# What a DUF1896 domain asks of a small helical binder

The target is a DUF1896 domain-containing protein from Bacteroidales, and the binder is a 90-residue minibinder. Both the structures and the effects on binding described here come from a prediction model, and none has been tested at the bench.

Target sequence: MNNKKKNEGQTDFSYYGLYLLDYLRKNKFEQASDNAFIRERANRAAETYERARLEGTTSAGAQELAMNTLLEGLHYSKYAILREVVENEFADEVPETEREYFTQKLLPLVKNVFSIYDLSDDNFALSSDYDLLYTELTGAVVLYIEEYGV

Starting binder: MSPERRLEVFEFILSLIMPDSESEEDIERAIDIYLEAKDIVEEIEEVEEEIEEGSDLEEYLEELKEELKSAMRRLVRIAKKEPNFKNLLR

Predicted structure:
């Protein structure tokens, strides 16, 4: 029995697991509370690193490939995009100290805006769909503020 | 928000009205408001360039911005009657 496993699925994460947990929390992904998901993805990233090194990739290159595995499908968070809209387009209406609260308040109210877009597509920001989503979110915030105030 | 982004927002809100509105009068009003907003944004862009070149037009620029806000309020008033608005926000 491996005694290092006393916190199995809780807080005994590898380097990649700790990195992913912090990333998921900062970007408000629901998977931040899913220890099995974090552990499985971290294992895949470690396997990617090892495979790349065995194939002759540099340490830096292997780390880059491992990070791509670790963050696959997680490059675009709904919270982060909406926060960007609030920061960029509504700085005059929403003071900096209120922007996180305002973003979190609106996030459930704009779920229909997000619903037709695939944010798990790692190429999402390279498409015209990103610009459409950004404009639609900006419009939704305008409509919210006009109806309810800040 | 830049003038160009503001026009994109007007166009988005207009798009909530036009496809499904049962009121031709509301559609005509919404289009008129959009055209007014477009003229205001073009004037804002011209005035901003004149200020950058040294003209003393900052008060006029603020008046134009207030006119644009008024246009947006009028467009939103039309849009909130539409099913597409109700589906967008809860």
């Amino acid at each position: 029995m491996n005694n290092k496993k006393k916190n199995e699925g809780q807080t005994d994460f590898s380097y990649y697991g700790l990195y992913l947990l912090d990333y998921l929390r900062k970007n408000k992904f629901e998977q931040a509370s899913d220890n099995a998901f974090i552990r499985e993805r971290a294992n895949r990233a470690a396997e990617t690193y090892e495979r790349a090194r065995l194939e002759g990739t540099t340490s830096a290159g292997a780390q880059e490939l491992a990070m791509n595995t670790l963050l696959e499908g997680l490059h675009y968070s709904k919270y982060a995009i909406l926060r960007e809209v609030v920061e960029n387009e509504f700085a005059d209406e929403v003071p900096e100290t209120e922007r996180e609260y305002f973003t979190q308040k609106l996030l459930p109210l704009v779920k229909n805006v997000f619903s037709i877009y695939d944010l798990s597509d790692d190429n999402f920001a390279l498409s015209s769909d990103y610009d459409l989503l950004y404009t639609e979110l900006t419009g939704a915030v305008v409509l919210y503020i006009e109806e309810y105030g800040v | 928000m830049s003038p160009e982004r503001r026009l994109e927002v007007f166009e988005f809100i207009l798009s909530l009205i036009m496809p499904d509105s049962e009121s031709e009068e509301d559609i005509e009003r919404a289009i008129d408001i959009y055209l007014e907003a477009k003229d205001i944004v073009e004037e804002i862009e011209e005035v901003e360039e004149e200020i950058e070149e040294g003209s003393d037009l900052e008060e006029y620029l603020e008046e134009l911005k207030e006119e644009l806000k008024s246009a947006m309020r009028r467009l939103v008033r039309i849009a909130k009657k539409e099913p597409n608005f109700k589906n967008l926000l809860r």

## The starting interface

Problem: How does the starting design sit on the target?

Solution: In the model, the binder's helices 1, 3 and 4 and its C-terminal tail meet two main stretches of the target, P108 to V113 and Y134 to E147. From helix 1, binder F12 lies against the target's E136 and G139, while I13 reaches L143. Binder V76, F85 and L89 also gather around L143. Charge pairs sit at the edges: binder R5 with the target's E89, and binder K80 with the target's E147. Near the C-terminus, the backbone of binder N87 hydrogen-bonds to the target's N112. This design is the first parent sequence.

## The C-terminal tail

Problem: If S2R and L89K go into the binder together, is the complex with the target more or less stable?

Solution: Much less stable, by prediction. In the parent sequence, S2 only grazes the target's E89, while L89 nestles among A140, L143 and Y144. The model finds no placement of the double variant it can trust, so there are no new contacts to compare. A likely problem is the charge that lysine brings to a greasy spot, though the two mutations are not separated. The parent sequence stays as it is.

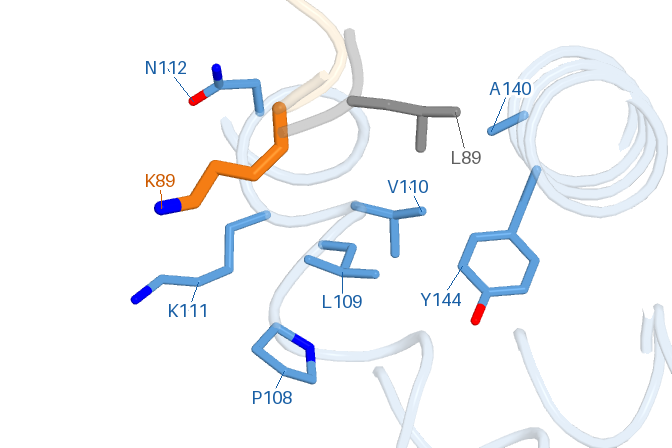
L89K in close-up, with the old side chain gray, the new one orange and target residues including L109, A140 and Y144 in blue. Only one of the repeated predictions is pictured each time, with dashes for its possible hydrogen bonds; the discussion ignores those that don't recur across predictions.

Problem: I need a binder at least as good as the parent sequence. Does the R90K variant clear that bar?

Solution: Yes, it is predicted to match it. R90 sits at the very end of the tail, lightly touching the target's L109 and N112. K90 forms a backbone-to-backbone hydrogen bond with L109. The swap keeps the positive charge, which probably explains why so little changes. A tie does not replace the parent sequence, so R90 remains.

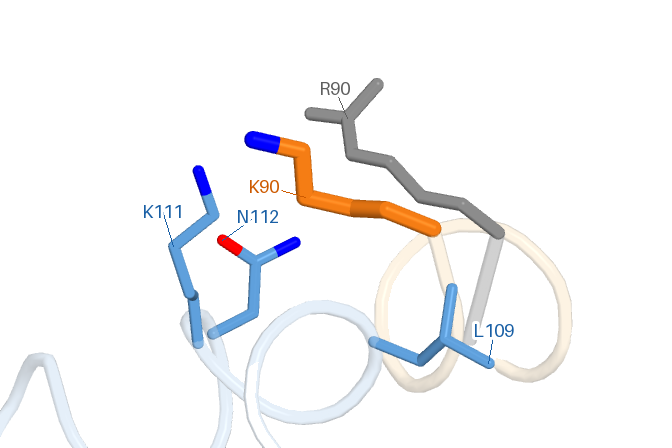
R90K in close-up, beside the target's L109, K111 and N112.

## Helix 1 and helix 3

Problem: What happens to binding in the variant that combines E8L and A79V?

Solution: It likely goes up. E8, on helix 1, hydrogen-bonds to the target's T135, and L8 gives that up for a light touch on the same residue. Position 79, on helix 3, has no steady contact with the target before or after. Elsewhere, binder M1 gains the target's E89 and F85 gains E147, while V9 loses G139 and V142. This mixed tally does not explain the improvement, and neither mutation can claim it alone. Both carry forward in the new parent sequence.

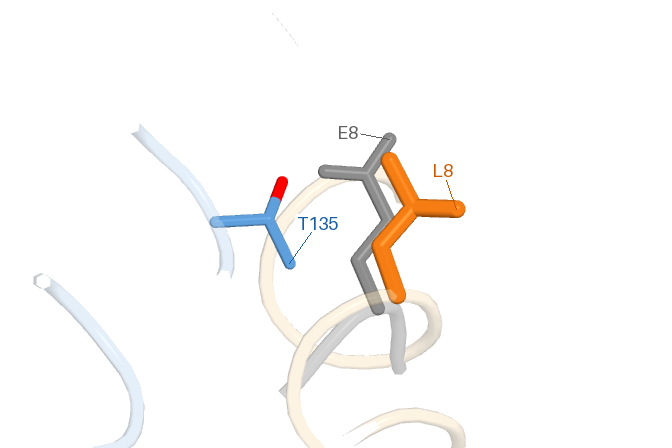
E8L in close-up, beside the target's T135.

## The tail and its neighbors

Problem: Where does the L89A variant land relative to the parent sequence?

Solution: Far below it, according to the model. L89 packs against the target's A140, L143 and Y144. A89 loses all three and only brushes L109. Nearby, F85 loses its contact with E147 and L88 its contact with A140, although K80 gains one with E147. Alanine is probably too small to fill leucine's place. L89 stays in the parent sequence.

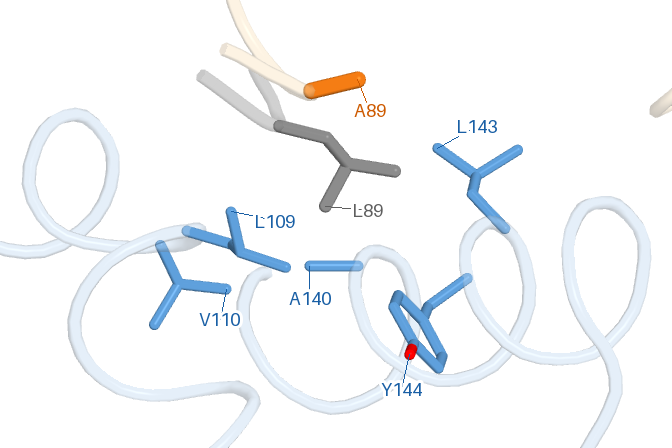
L89A in close-up, among the target's L109, V110, A140, L143 and Y144.

Problem: What's the effect of V76M plus L89M on binding to the target?

Solution: Negative, as predicted. On helix 3, M76 keeps V76's contacts with the target's L143 and E146 and adds V142. In the tail, M89 holds on to L143 but loses A140 and Y144. Binder I13 also lets go of L143, M72 lets go of V142, and K80 moves its salt bridge from E147 to E146. The tail gains a backbone hydrogen bond from R90 to N112. Which mutation does the harm is unclear, and the parent sequence keeps V76 and L89.

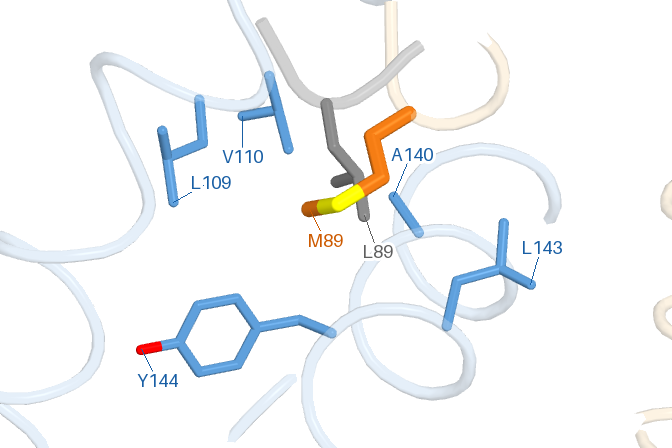
L89M in close-up, among the target's L109, V110, A140, L143 and Y144.

Problem: If R5I and R90W go into the binder, is the complex with the target more or less stable?

Solution: Less stable, the model suggests. R5, on helix 1, has a salt bridge with the target's E89 and also packs on Y134. I5 still touches E89 but loses both the salt bridge and Y134. At the tail, W90 gains broad contact with L109 and Y148, while binder F85 loses E147 and L88 loses A140. The missing Y134 contact may contribute, but the pair cannot be untangled. The parent sequence is unchanged.

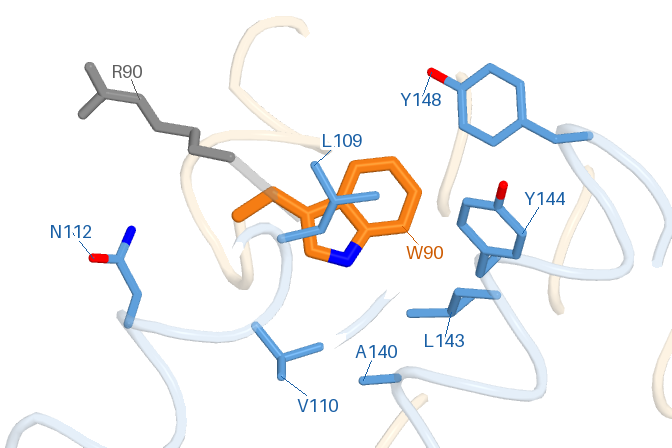
R90W in close-up, near target residues including L109, N112 and Y148.

## Helix 4 beside the tail

Problem: I need a binder at least as good as the parent sequence. Does the L88V variant clear that bar?

Solution: Yes, and it is predicted to surpass it. L88, on helix 4, packs on the target's V113 and A140. V88 keeps A140 and trades V113 for L143, while neighboring L89 loses A140. The smaller valine perhaps fits better here, and as this is the only mutation, the gain belongs to it. L88V joins the parent sequence.

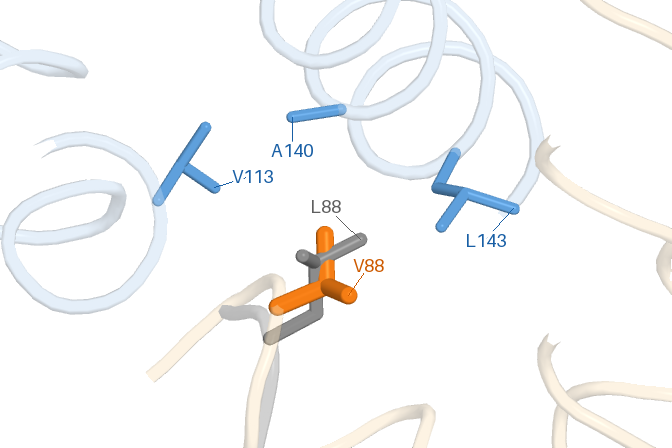
L88V in close-up, beside the target's V113, A140 and L143.

Problem: What happens to binding when L8I and L89Y are combined?

Solution: It likely goes down, and by a lot. On helix 1, I8 makes firmer contact with the target's T135 than L8 does. In the tail, Y89 leaves L143 and Y144 and settles on V113 instead. Binder F85 also loses E147, and V88 loses L143. Tyrosine's bulk and polar hydroxyl may suit this spot poorly, though L8I came along too. The parent sequence keeps L8 and L89.

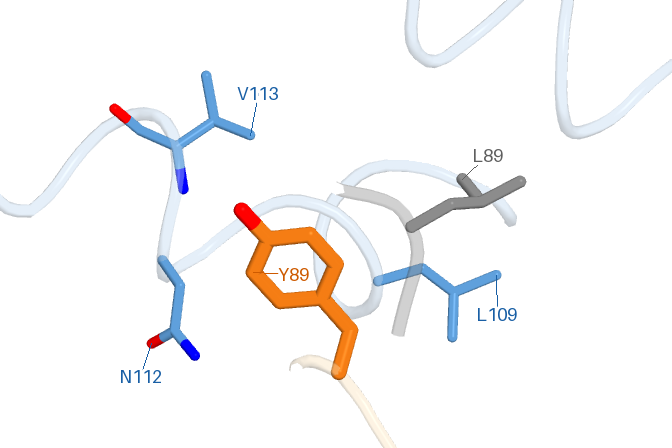
L89Y in close-up, with the old binder laid onto the new pose, near the target's L109, N112 and V113.

## The cores of helix 3 and helix 1

Problem: Where does the variant with M72F and K86Q land relative to the parent sequence?

Solution: Far below it, by prediction. M72, on helix 3, packs on the target's V142, and F72 does the same. K86, on helix 4, lightly touches N112, and Q86 has no steady contact. Binder F85 also loses E147. These are small changes for so large a drop, so the contacts leave it unexplained and neither mutation can be blamed alone. The parent sequence stands.

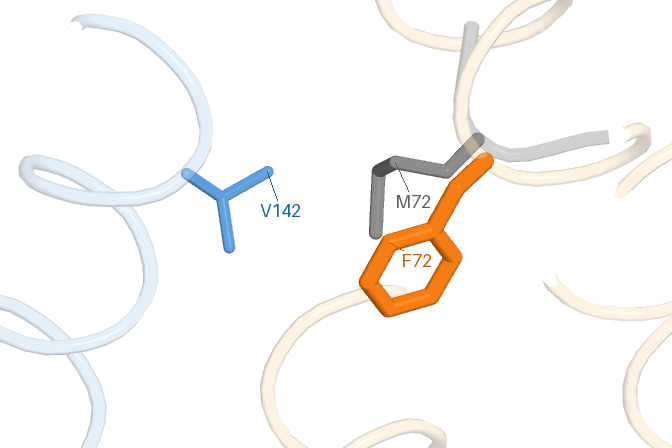
M72F in close-up, beside the target's V142.

Problem: What's the effect of F12L on binding to the target?

Solution: Negative, and strongly so in the model. F12, on helix 1, packs on the target's E136 and G139. L12 keeps E136 but swaps G139 for T135. The likely cost is the lost aromatic ring, which gave a broad surface to lay against the target's helix. F12 remains in the parent sequence.

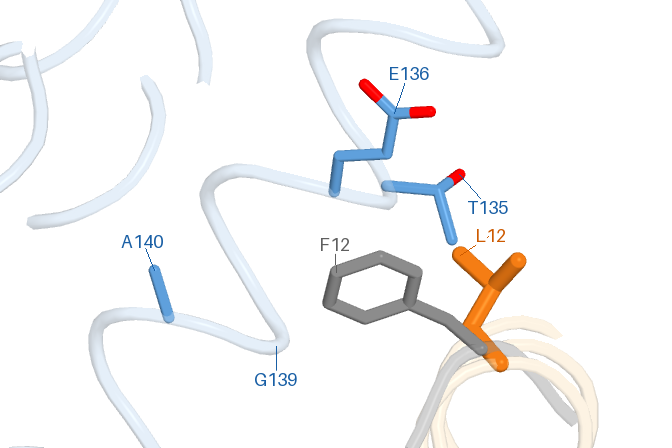
F12L in close-up, among the target's T135, E136, G139 and A140.

Problem: If F12W goes into the binder, is the complex with the target more or less stable?

Solution: About equally stable, the model predicts. W12 keeps F12's contacts with the target's E136 and G139 and extends to A140 and L143. In exchange, binder V88 loses L143. Tryptophan preserves the aromatic character of the position, which may be why binding holds. With no gain to show, the parent sequence keeps F12.

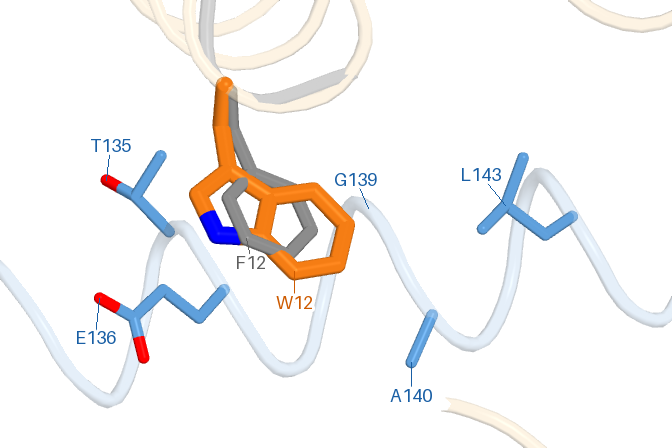
F12W in close-up, among the target's T135, E136, G139, A140 and L143.

## The two edges

Problem: I need a binder at least as good as the parent sequence. Does the variant with R5M and R90N clear that bar?

Solution: Yes, and it is expected to surpass it. In this parent sequence, R5 packs on the target's Y134 and hydrogen-bonds to T135. M5 gives up the hydrogen bond, keeps Y134 and adds T138. At the tail, N90 keeps the backbone-to-backbone hydrogen bond with L109, and binder V9 gains G139. R90 also sits close to the target's K111, so removing that like charge may help, but the gain cannot be divided between the mutations. Both enter the parent sequence.

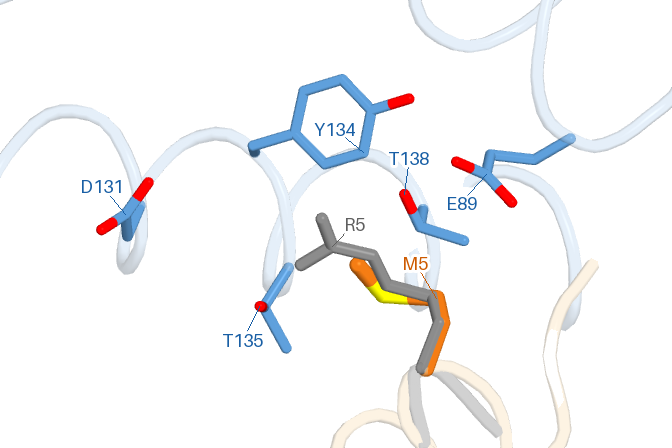
R5M in close-up, near target residues including E89, Y134, T135 and T138.

Problem: What happens to binding in the variant carrying M72Y and L89V?

Solution: It likely goes down. Y72 keeps M72's contact with the target's V142 and adds E146. In the tail, V89 keeps Y144 and gains A140 but loses L143. Valine's shorter side chain may fill this spot less well, yet M72Y could share the blame. The parent sequence keeps M72 and L89.

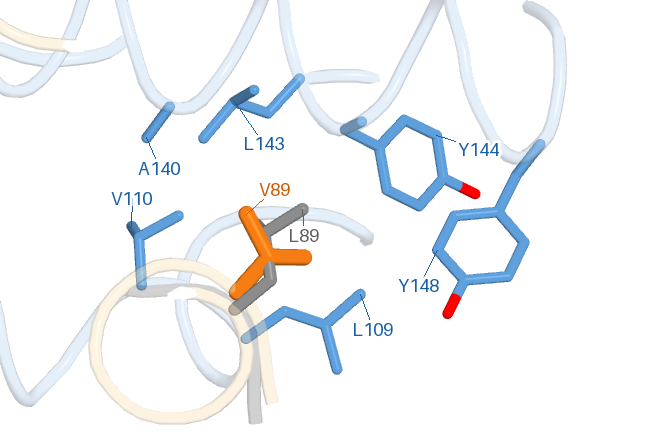
L89V in close-up, near target residues including A140, L143, Y144 and Y148.

Problem: Where does the variant with F12L and F85Y land relative to the parent sequence?

Solution: Far below it, as modelled. L12 again trades the target's G139 for T135 while keeping E136. On helix 4, Y85 stays on L143 and replaces F85's packing on E147 with a hydrogen bond. Since F12L alone already brings a large predicted loss, it probably accounts for much of this one, and the effect of F85Y remains unknown. The parent sequence does not change.

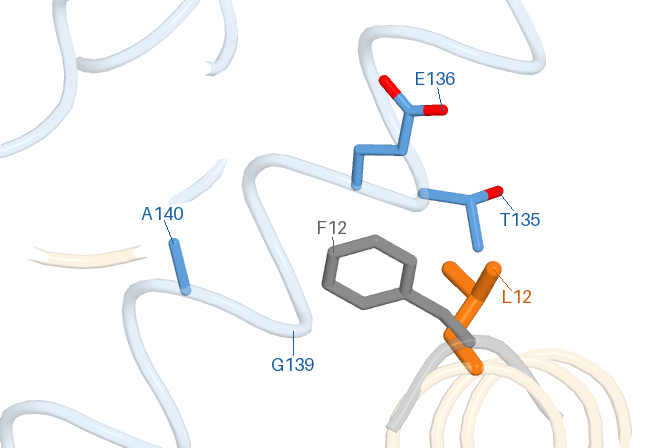
F12L in close-up, in the variant that also carries F85Y, near the target's T135, E136, G139 and A140.

## Around L143 and L109

Problem: What's the effect of V76I on binding to the target?

Solution: Neutral, by prediction. I76 packs on the target's L143 and E146 just as V76 does, while binder I13 loses its contact with V142. Valine and isoleucine are both greasy and close in size, which fits the even result. V76 stays in the parent sequence.

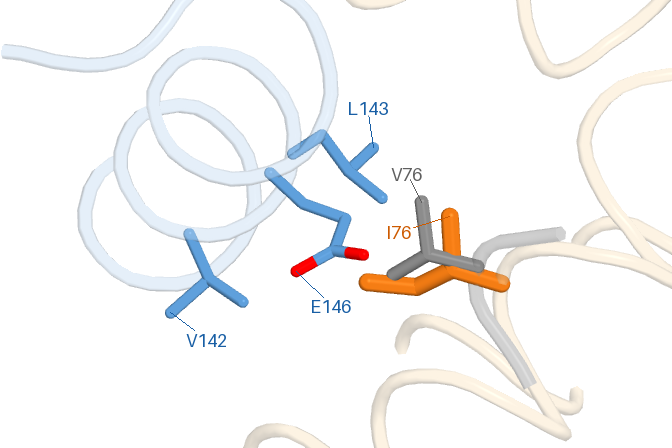
V76I in close-up, beside the target's V142, L143 and E146.

Problem: If N87T and N90L go into the binder, is the complex with the target more or less stable?

Solution: About equally stable, the model suggests. N87, on helix 4, makes a backbone hydrogen bond to the target's N112, while T87 only grazes N112 and V113. L90 keeps the backbone-to-backbone hydrogen bond with L109 and adds side-chain packing on it. Binder V9 loses G139. The gain at L109 may offset the losses, but the parent sequence keeps both asparagines.

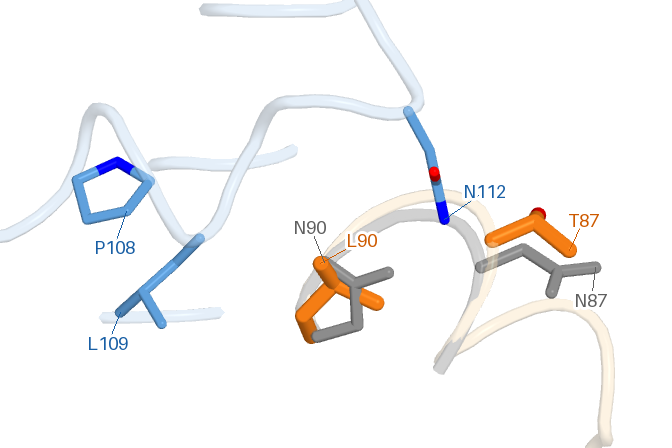
N90L and N87T in close-up, beside the target's P108, L109 and N112.

Problem: I need a binder at least as good as the parent sequence. Does the variant with F12W and N90Q clear that bar?

Solution: Yes, it is predicted to match it. W12 again covers the target's E136, G139, A140 and L143, while Q90 keeps the backbone-to-backbone hydrogen bond with L109. Binder I13 loses V142. Both positions keep their main contacts, consistent with a tie. The parent sequence keeps F12 and N90.

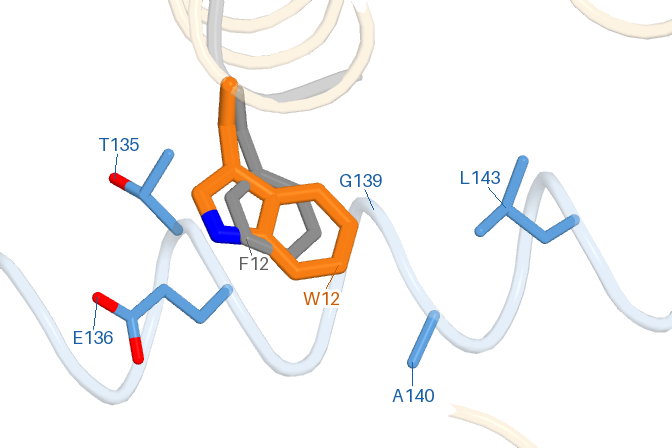
F12W in close-up, in the variant that also carries N90Q, near the target's T135, E136, G139, A140 and L143.

## The finished binder

Problem: Which design comes out best overall?

Solution: The best is the parent sequence carrying R5M, E8L, A79V, L88V and R90N. Its predicted binding is far better than the starting design's, and the model is confident in its interface. Whether it binds in reality is unknown.

Final binder: MSPEMRLLVFEFILSLIMPDSESEEDIERAIDIYLEAKDIVEEIEEVEEEIEEGSDLEEYLEELKEELKSAMRRLVRIVKKEPNFKNVLN

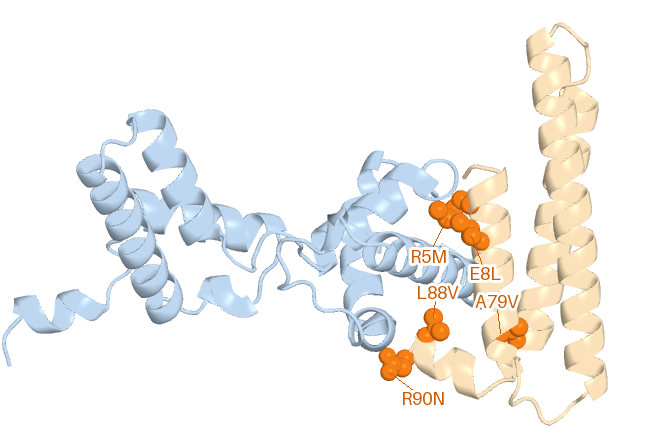
The whole final complex, with the target pale blue, the binder pale orange and the side chains that differ from the start shown as orange spheres.

## What this target wants

Problem: What should a binder bring to this surface, and what should it avoid?

Solution: The predictions favor greasy side chains against the target's helix from Y134 to E147, above all around L143. Binder position 89 is the most demanding. Leucine is best there, and alanine alone costs a great deal. Lysine, methionine, tyrosine and valine also appear only in variants that lose ground, though always beside another mutation.

Position 12 wants an aromatic ring. Phenylalanine and tryptophan perform alike, while leucine is costly alone and appears again in a second poor variant. Position 88 favors valine over leucine, and position 76 accepts valine or isoleucine. Methionine at 76 is unresolved, because it was tried only with L89M. At 72, methionine is the safe choice, since phenylalanine and tyrosine occur only in weaker variants, each with a second mutation.

The edges are looser. Position 90 tolerates arginine or lysine, and later asparagine, leucine or glutamine, all compatible with a backbone hydrogen bond to the target's L109. Tryptophan there is doubtful, having been tried only with R5I. At position 5, methionine keeps contact with the target's Y134 and belongs to an improved pair, whereas isoleucine loses that contact in a weaker one. Binder K80 pairs with the target's E147 in the final model, a sensible match of charges that no variant tests directly.

The predictions therefore favor protecting L89 and an aromatic residue at 12 first, then adjusting the edges. They also advise caution in reading contacts alone, since some large predicted changes come with only small shifts at the interface.